# Side-chain choices in a minibinder against a halobacterial cyclase family protein

The target was a cyclase family protein from Halobacteria, possibly a single domain of the full protein.

Target sequence: MTLLDLTRRVETGMPTYPGDPPVTVESHADFDADGYRVSRLELGTHAGTHVDAPAHTEPDGATLDDFPVEDLRFTARAIDCRDAGARGRIGPDAIPEHLEPRVDFLVFRTGWDDEWGTERMTDHPALAPETARACADRGLSVGIDALSPDPTGGDDVPAHHAILGAGLLVVENLRGLDALPTDRTFDLYVMPLRVDADGAPARVVADAETGLIRRRDER

The site consisted largely of loops, where backbone groups can be free to hydrogen bond with a partner. A 64-residue minibinder faced it mainly through its first and third helices.

Starting binder sequence: EKYTEGTLAYFQYMFEENREEYGMTPEEQREFARLIEEAKNAMEAFRLLRALQRRVKARAAAEQ

Structure prediction before any mutation:
């Protein structure tokens, strides 16, 4: 069994959403002066690979504390959206027509994790508003390998509102999605810091060797 | 009211898929309807229905 790590490294000066708090990782104690090591992390709740709770964009939305750990494990499908291109639109036809009903999370692979730290990082594809609404109507939380499921720099965040407004979760800045299967389900674990807040950095891992569901015609 | 038309349509899709794939006992079918009626909101309904779906699948596999 091999866990796939879909999580960005946290490091001083890492890219952030424009206008968000910078990230620092600094020595607080070291062996020369103190005999042990302690570091101080400073980061915003939406730094790196992170999960958005409803409270992020919804005035009355739930915080991460309202999600028991059992709700942070998902049965997921991955969707290859690399053809959308820069600032492209991911339409509702990207959602599989015959999605297994137990699936509760869709991972949208845009390929924009390759643009991390480049000038093109903000030119990622995004979900069309109707795509996000279809996810919400089907009780599907979403993940993406880009800064946002909405266009970065816009005045409105309709995908956030649709998904977070339905009490669901959004996971941003995933990486390494090329290793995920697109033709079957996998288990996805989204494990954030336990904080009563609008979001938090999370270690996100997939187990692609479990979660297979055999159709009645196999074996 | 507590469910959009899209959500209600998806509940019907979930019901039909469970029945087609695994078969559902009369008790399981009643439970499916009861969970939709009694859930506080769509998110709770989806959690409960997906839990029921896992039990239906496990029961069907055991009867094979």
């Amino acid at each position: 069994m091999t866990l796939l790590d879909l999580t960005r490294r946290v490091e001083t000066g890492m890219p952030t959403y424009p206008g968000d708090p910078p990230v620092t990782v600094e020595s607080h104690a070291d062996f020369d002066a103190d005999g042990y090591r302690v570091s101080r992390l400073e980061l915003g709740t939406h730094a790196g690979t992170h999960v958005d709770a409803p409270a992020h964009t919804e005035p009355d939305g739930a915080t991460l504390d309202d999600f028991p750990v059992e709700d942070l494990r998902f049965t997921a499908r991955a969707i290859d959206c690399r053809d959308a291109g820069a600032r492209g639109r991911i339409g509702p036809d990207a959602i599989p027509e015959h999605l297994e009903p137990r699936v509760d999370f869709l991972v949208f692979r845009t390929g924009w994790d390759d643009e991390w730290g480049t000038e093109r990082m903000t030119d990622h594809p995004a979900l069309a508003p109707e795509t996000a609404r279809a996810c919400a109507d089907r009780g599907l939380s979403v993940g993406i390998d880009a800064l946002s499921p909405d266009p970065t720099g816009g005045d409105d965040v309709p995908a956030h509102h649709a998904i977070l407004g339905a009490g669901l979760l959004v996971v941003e800045n995933l990486r390494g999605l090329d290793a995920l299967p697109t033709d079957r389900t996998f288990d996805l674990y989204v494990m954030p810091l336990r904080v009563d807040a609008d979001g938090a950095p999370a270690r996100v891992v997939a187990d692609a060797e479990t979660g297979l569901i055999r159709r009645r015609d196999e074996r | 009211e507590k469910y959009t038309e899209g959500t209600l349509a998806y509940f019907q899709y979930m019901f039909e898929e469970n029945r087609e794939e695994y078969g559902m006992t009369p008790e399981e079918q009643r439970e499916f309807a009861r969970l939709i009626e009694e859930a506080k909101n769509a998110m709770e309904a989806f959690r409960l229905l997906r839990a029921l779906q896992r039990r239906v699948k496990a029961r069907a596999a055991a009867e094979q």

The target presented a loop from Leu99 to Asp104, a helix end from Asp137 to Gly139, and a patch around Asp71 and Gly167. All structures and binding effects here were predicted from modeled interfaces, not measured. Each mutant was compared with the parent sequence, meaning the best design up to that point.

## The middle of helix 3

Isoleucine in place of Phe46, together with glutamate in place of Arg50, likely disfavored complex formation strongly. In the parent, Phe46 lay against target Asp137, Arg138 and Gly139, while Arg50 hydrogen bonded to the backbone of target Pro101, Val103, Arg138 and Gly139. Arginine can donate hydrogen bonds to several carbonyls at once, which glutamate cannot. The mutant could not be placed reliably, however, and the two effects could not be separated.

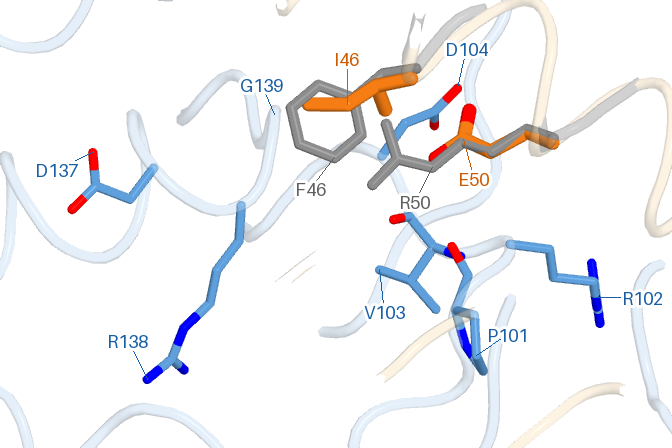
Glutamate for Arg50 and isoleucine for Phe46, overlaid on the parent's pose near target Pro101 to Asp104 and Asp137 to Gly139, with old side chains gray, new ones orange and target residues blue. In every panel, a dashed line is a polar contact in that particular model; the description keeps to bonds found in a majority of the models.

Threonine in place of Phe46 was modeled next, with phenylalanine in place of Gln53, and the pair appeared to impair binding severely. Gln53 had rested against target Pro101 and Arg102 and hydrogen bonded to the latter's backbone. No dependable binding geometry emerged. Both mutants so far had exchanged the broad ring at position 46 for a smaller, branched side chain, which suggested, without proving, that the ring mattered.

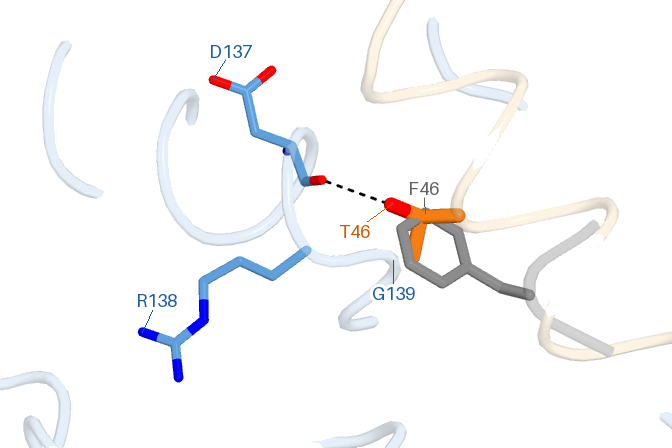
Threonine in place of Phe46, beside target Asp137, Arg138 and Gly139.

## Helix 3 between target Asp71 and Arg102

The mutant with arginine in place of Met43 showed improved predicted binding and became the parent sequence. Methionine had packed only against target Gly167. Arginine kept that contact, hydrogen bonded to the same residue's backbone, reached target Phe67 and formed a salt bridge with target Asp71. Binder Arg47 lost its own bridge to Asp71, so the benefit plausibly came from fuller coverage of the patch.

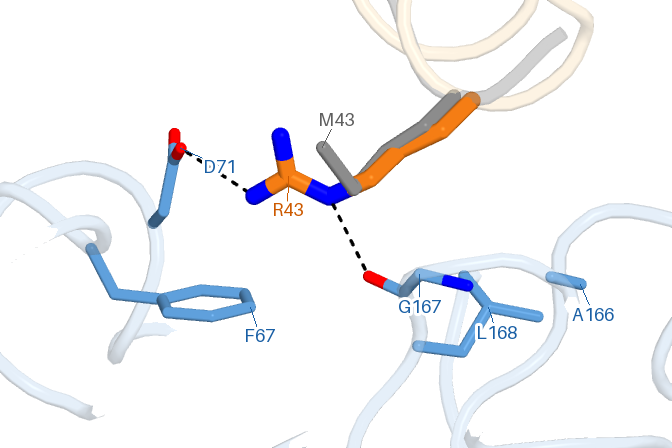
Arginine in place of Met43, near target Phe67, Asp71 and Gly167.

With threonine in place of Asn18 and glutamate in place of Lys57, predicted binding far surpassed that of the parent, and both mutations were carried forward. Lys57 had held a positive charge near target Arg102, whereas Glu57 lightly touched that residue and target Leu212. Thr18 grazed target Pro101, where asparagine had made no lasting contact, and binder Gln53 lost its hydrogen bond and packing with Arg102. Relief of charge repulsion was a reasonable explanation, although neither mutation was tested alone.

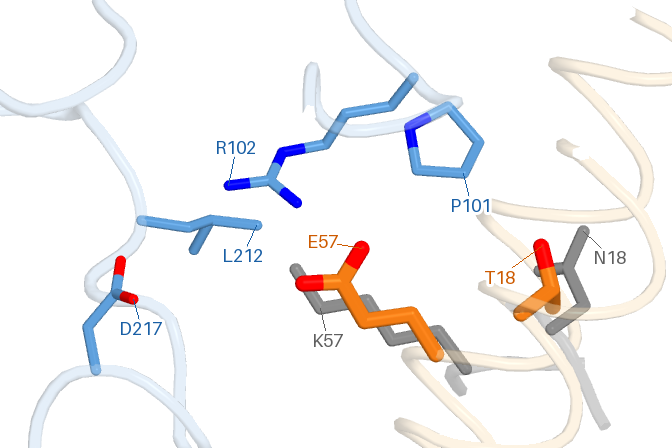
Glutamate for Lys57 and threonine for Asn18, with target Pro101, Arg102 and Leu212.

The prediction for glutamine in place of Arg50, with valine in place of Glu57, was a large loss. The shorter glutamine only skimmed the target loops and kept none of arginine's backbone hydrogen bonds. Val57 had no stable partner, and a new hydrogen bond from binder Tyr22 to target Arg102 did not compensate. The missing Arg50 network probably contributed, though valine may have added to the cost.

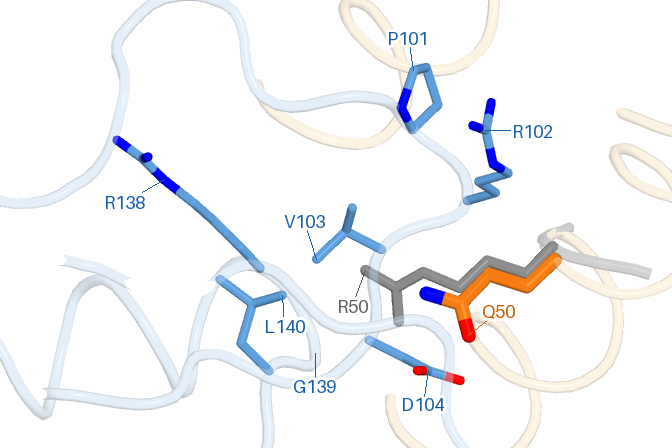
Glutamine in place of Arg50, among target Pro101 to Asp104, Arg138 and Gly139.

Valine in place of Arg47 likely left complex formation about as favorable as before, and the parent was retained. Since the arrival of Arg43, Arg47 had only brushed target Asp71, so little was apparently lost when valine gave up that contact.

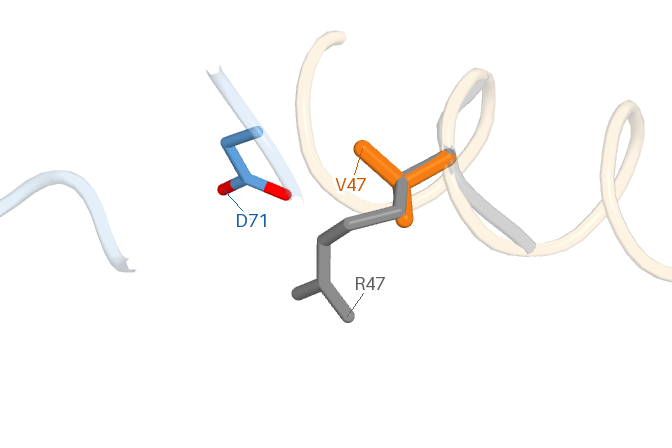
Valine in place of Arg47, near target Asp71.

## The face of helix 1

Arginine in place of Met14 and glutamate in place of Tyr22, modeled together, appeared to impair binding greatly. Met14 had packed against target Pro101, while Tyr22 had just reached target Arg102. A charged group may have suited the nonpolar proline ring poorly, but with two mutations and no trustworthy model of the complex, the cause stayed uncertain.

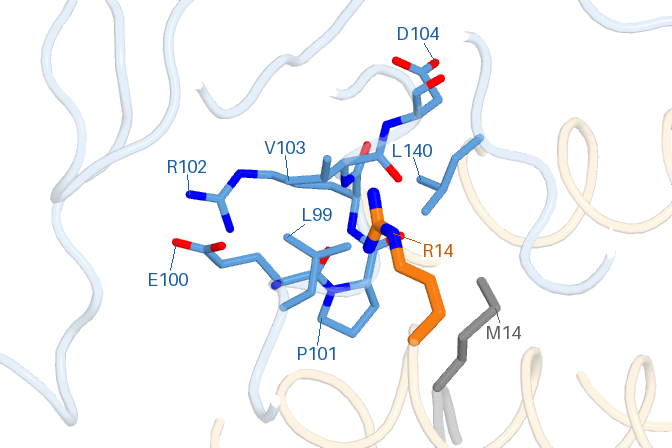
Arginine in place of Met14, overlaid on the parent's pose beside target Leu99 to Asp104.

The mutant with phenylalanine in place of Tyr10 showed sharply reduced binding in the prediction. Both rings lay against target Arg138, so the contacts did not explain the drop. The only chemical difference was tyrosine's hydroxyl, which implied a role for that group and showed that a conservative mutation could be costly.

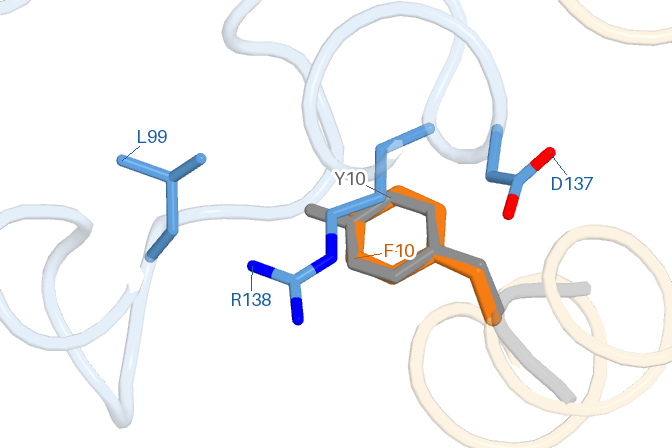
Phenylalanine in place of Tyr10, with target Leu99, Asp137 and Arg138.

## The Gly167 patch and the central loops

With tyrosine in place of Arg43 and isoleucine in place of Gln53, computed binding surpassed that of the parent, and this mutant became the parent sequence. Tyr43 exchanged the salt bridge to target Asp71 for a hydrogen bond and packed against target Gly167 and Leu168, giving up the Phe67 contact and the backbone bond. Ile53 settled onto target Pro101, which glutamine had been only grazing, and binder Arg54 gained a hydrogen bond to the backbone of target Arg102. Better nonpolar packing at either mutated position could have accounted for the gain.

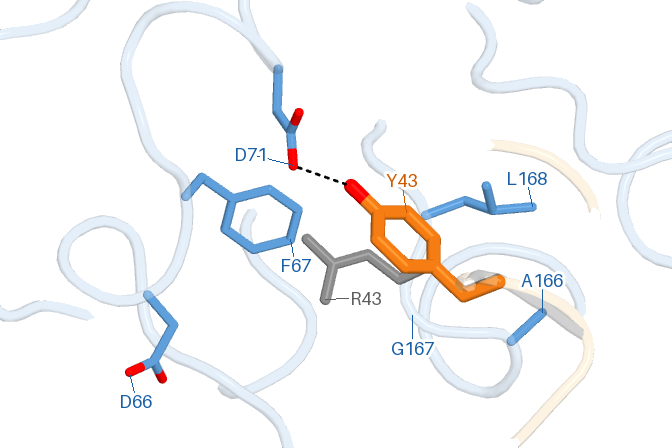
Tyrosine in place of Arg43, near target Asp71, Gly167 and Leu168.

For tryptophan in place of Arg50, the predicted result was a loss. Tryptophan still packed against the loops, but of arginine's backbone hydrogen bonds it kept only that to target Pro101. Binder Arg54 also lost its bond to target Arg102. Bulk apparently could not replace the spread of donors on arginine's guanidinium group.

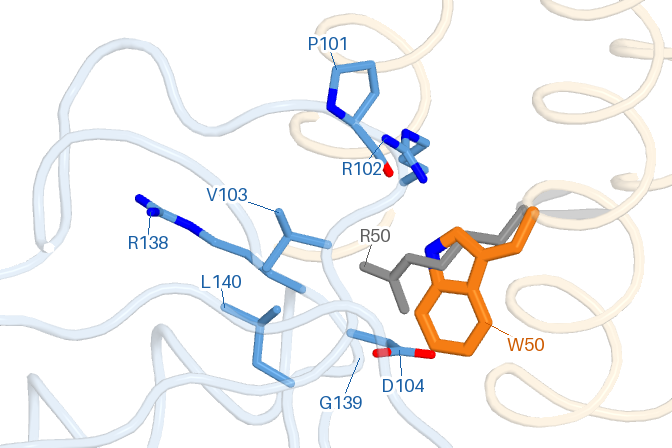
Tryptophan in place of Arg50, among target Pro101 to Asp104, Arg138 and Gly139.

Lysine in place of Tyr10, combined with arginine in place of Glu57, likely made complex formation much less favorable. In this parent, Tyr10 lay against target Arg138, and Glu57 formed a salt bridge with target Arg102. The mutant had no reliable placement, but each mutation would have put a positive charge beside a target arginine, making repulsion a plausible cause alongside the loss of tyrosine.

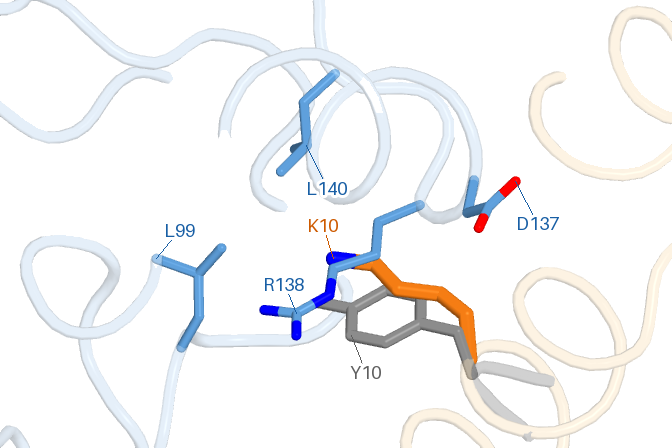
Lysine in place of Tyr10, overlaid on the parent's pose near target Leu99, Asp137 and Arg138.

## Along helix 1 and across to position 43

Methionine in place of Phe11, when modeled, appeared to leave binding essentially unaffected and was not kept. Neither side chain made sustained contact with the target, unlike the neighboring Tyr10.

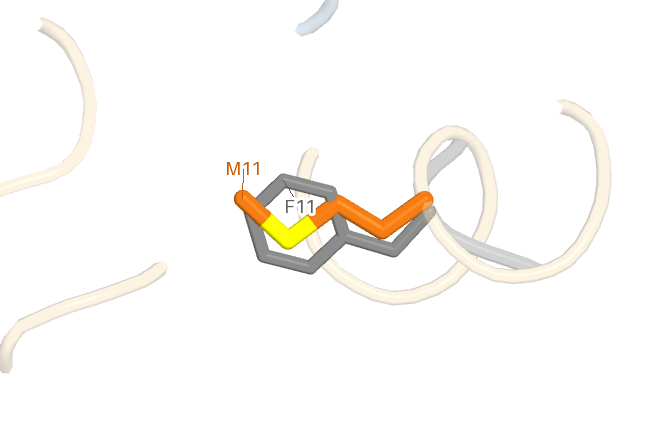
Methionine in place of Phe11, with no target residue near enough to be drawn.

The mutant with aspartate in place of Glu20 and phenylalanine in place of Tyr43 showed roughly unchanged predicted binding, so the parent stood. Neither acid at position 20 engaged the target. Phe43 lacked the hydrogen bond to target Asp71 but packed against target Phe67, Gly167 and Leu168. The hydroxyl thus seemed dispensable here, perhaps because the added packing offset its loss.

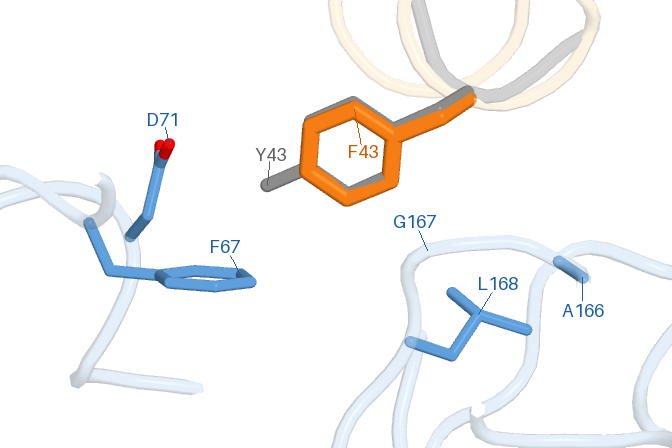
Phenylalanine in place of Tyr43, with target Phe67, Asp71, Gly167 and Leu168.

With histidine in place of Gly6 and leucine in place of Glu20, expected binding resembled that of the parent, and neither was adopted. Histidine leaned on target Asp137, which glycine had scarcely reached, while position 20 still had no regular partner. The extra contact brought no evident benefit.

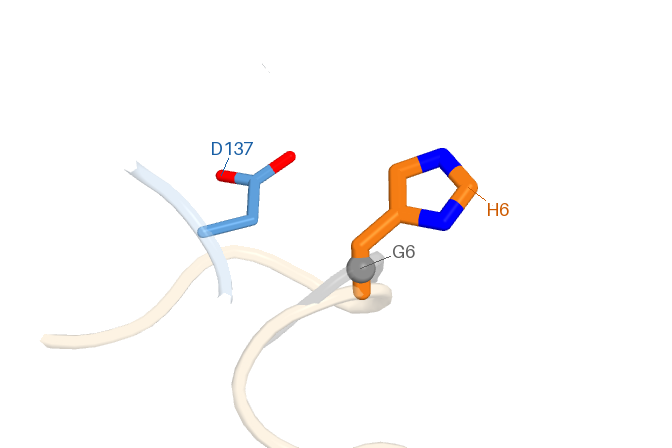
Histidine in place of Gly6, beside target Asp137.

The prediction for isoleucine in place of Tyr22 was no appreciable change, and the parent was kept. Tyrosine had made only glancing contact with target Arg215 in this parent, so isoleucine's lack of a steady contact presumably cost little.

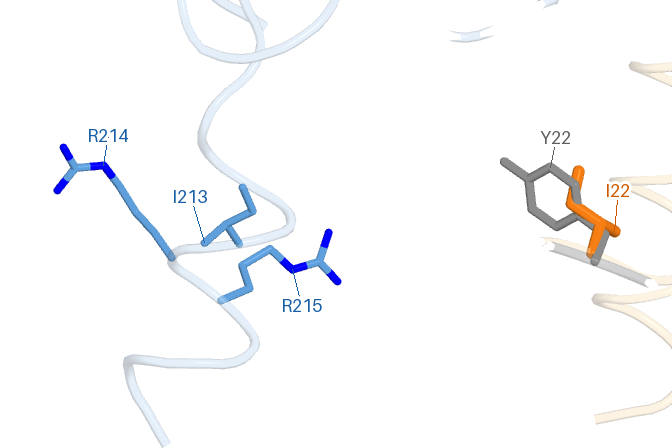
Isoleucine in place of Tyr22, near target Ile213, Arg214 and Arg215.

## The interface as a whole

The best design carried threonine in place of Asn18, tyrosine in place of Met43, isoleucine in place of Gln53 and glutamate in place of Lys57. It was predicted to bind far better than the starting design, and its interface was modeled with confidence.

Final binder sequence: EKYTEGTLAYFQYMFEETREEYGMTPEEQREFARLIEEAKNAYEAFRLLRALIRRVEARAAAEQ

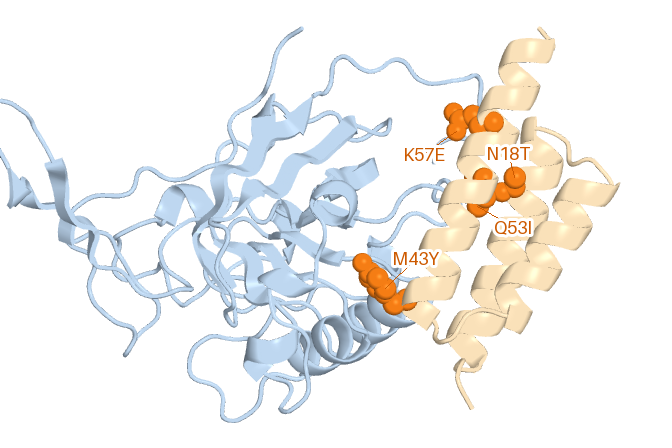
The final complex, with the target pale blue, the binder pale orange and the side chains that differ from the start as orange spheres.

The predictions favored a binder centered on Arg50, whose donors linked the backbone of two target segments, with Phe46 lying against target Asp137 to Gly139. On helix 1 they favored tyrosine specifically at position 10. Position 43 suited a large side chain covering the target's Gly167 patch, either arginine or an aromatic ring. Nonpolar Met14 and Ile53 against target Pro101, and acidic Glu57 opposite target Arg102, completed the preferred surface, although the evidence for these and for Phe46 came from paired mutations.

The predictions argued against replacing Arg50 or Tyr10 and, less directly, against shrinking Phe46 or placing positive charge at binder positions 10, 14 or 57. Binder positions 6, 11, 20 and 47 tolerated the mutations tried, as did position 22 with isoleucine, but none of those changes improved predicted binding.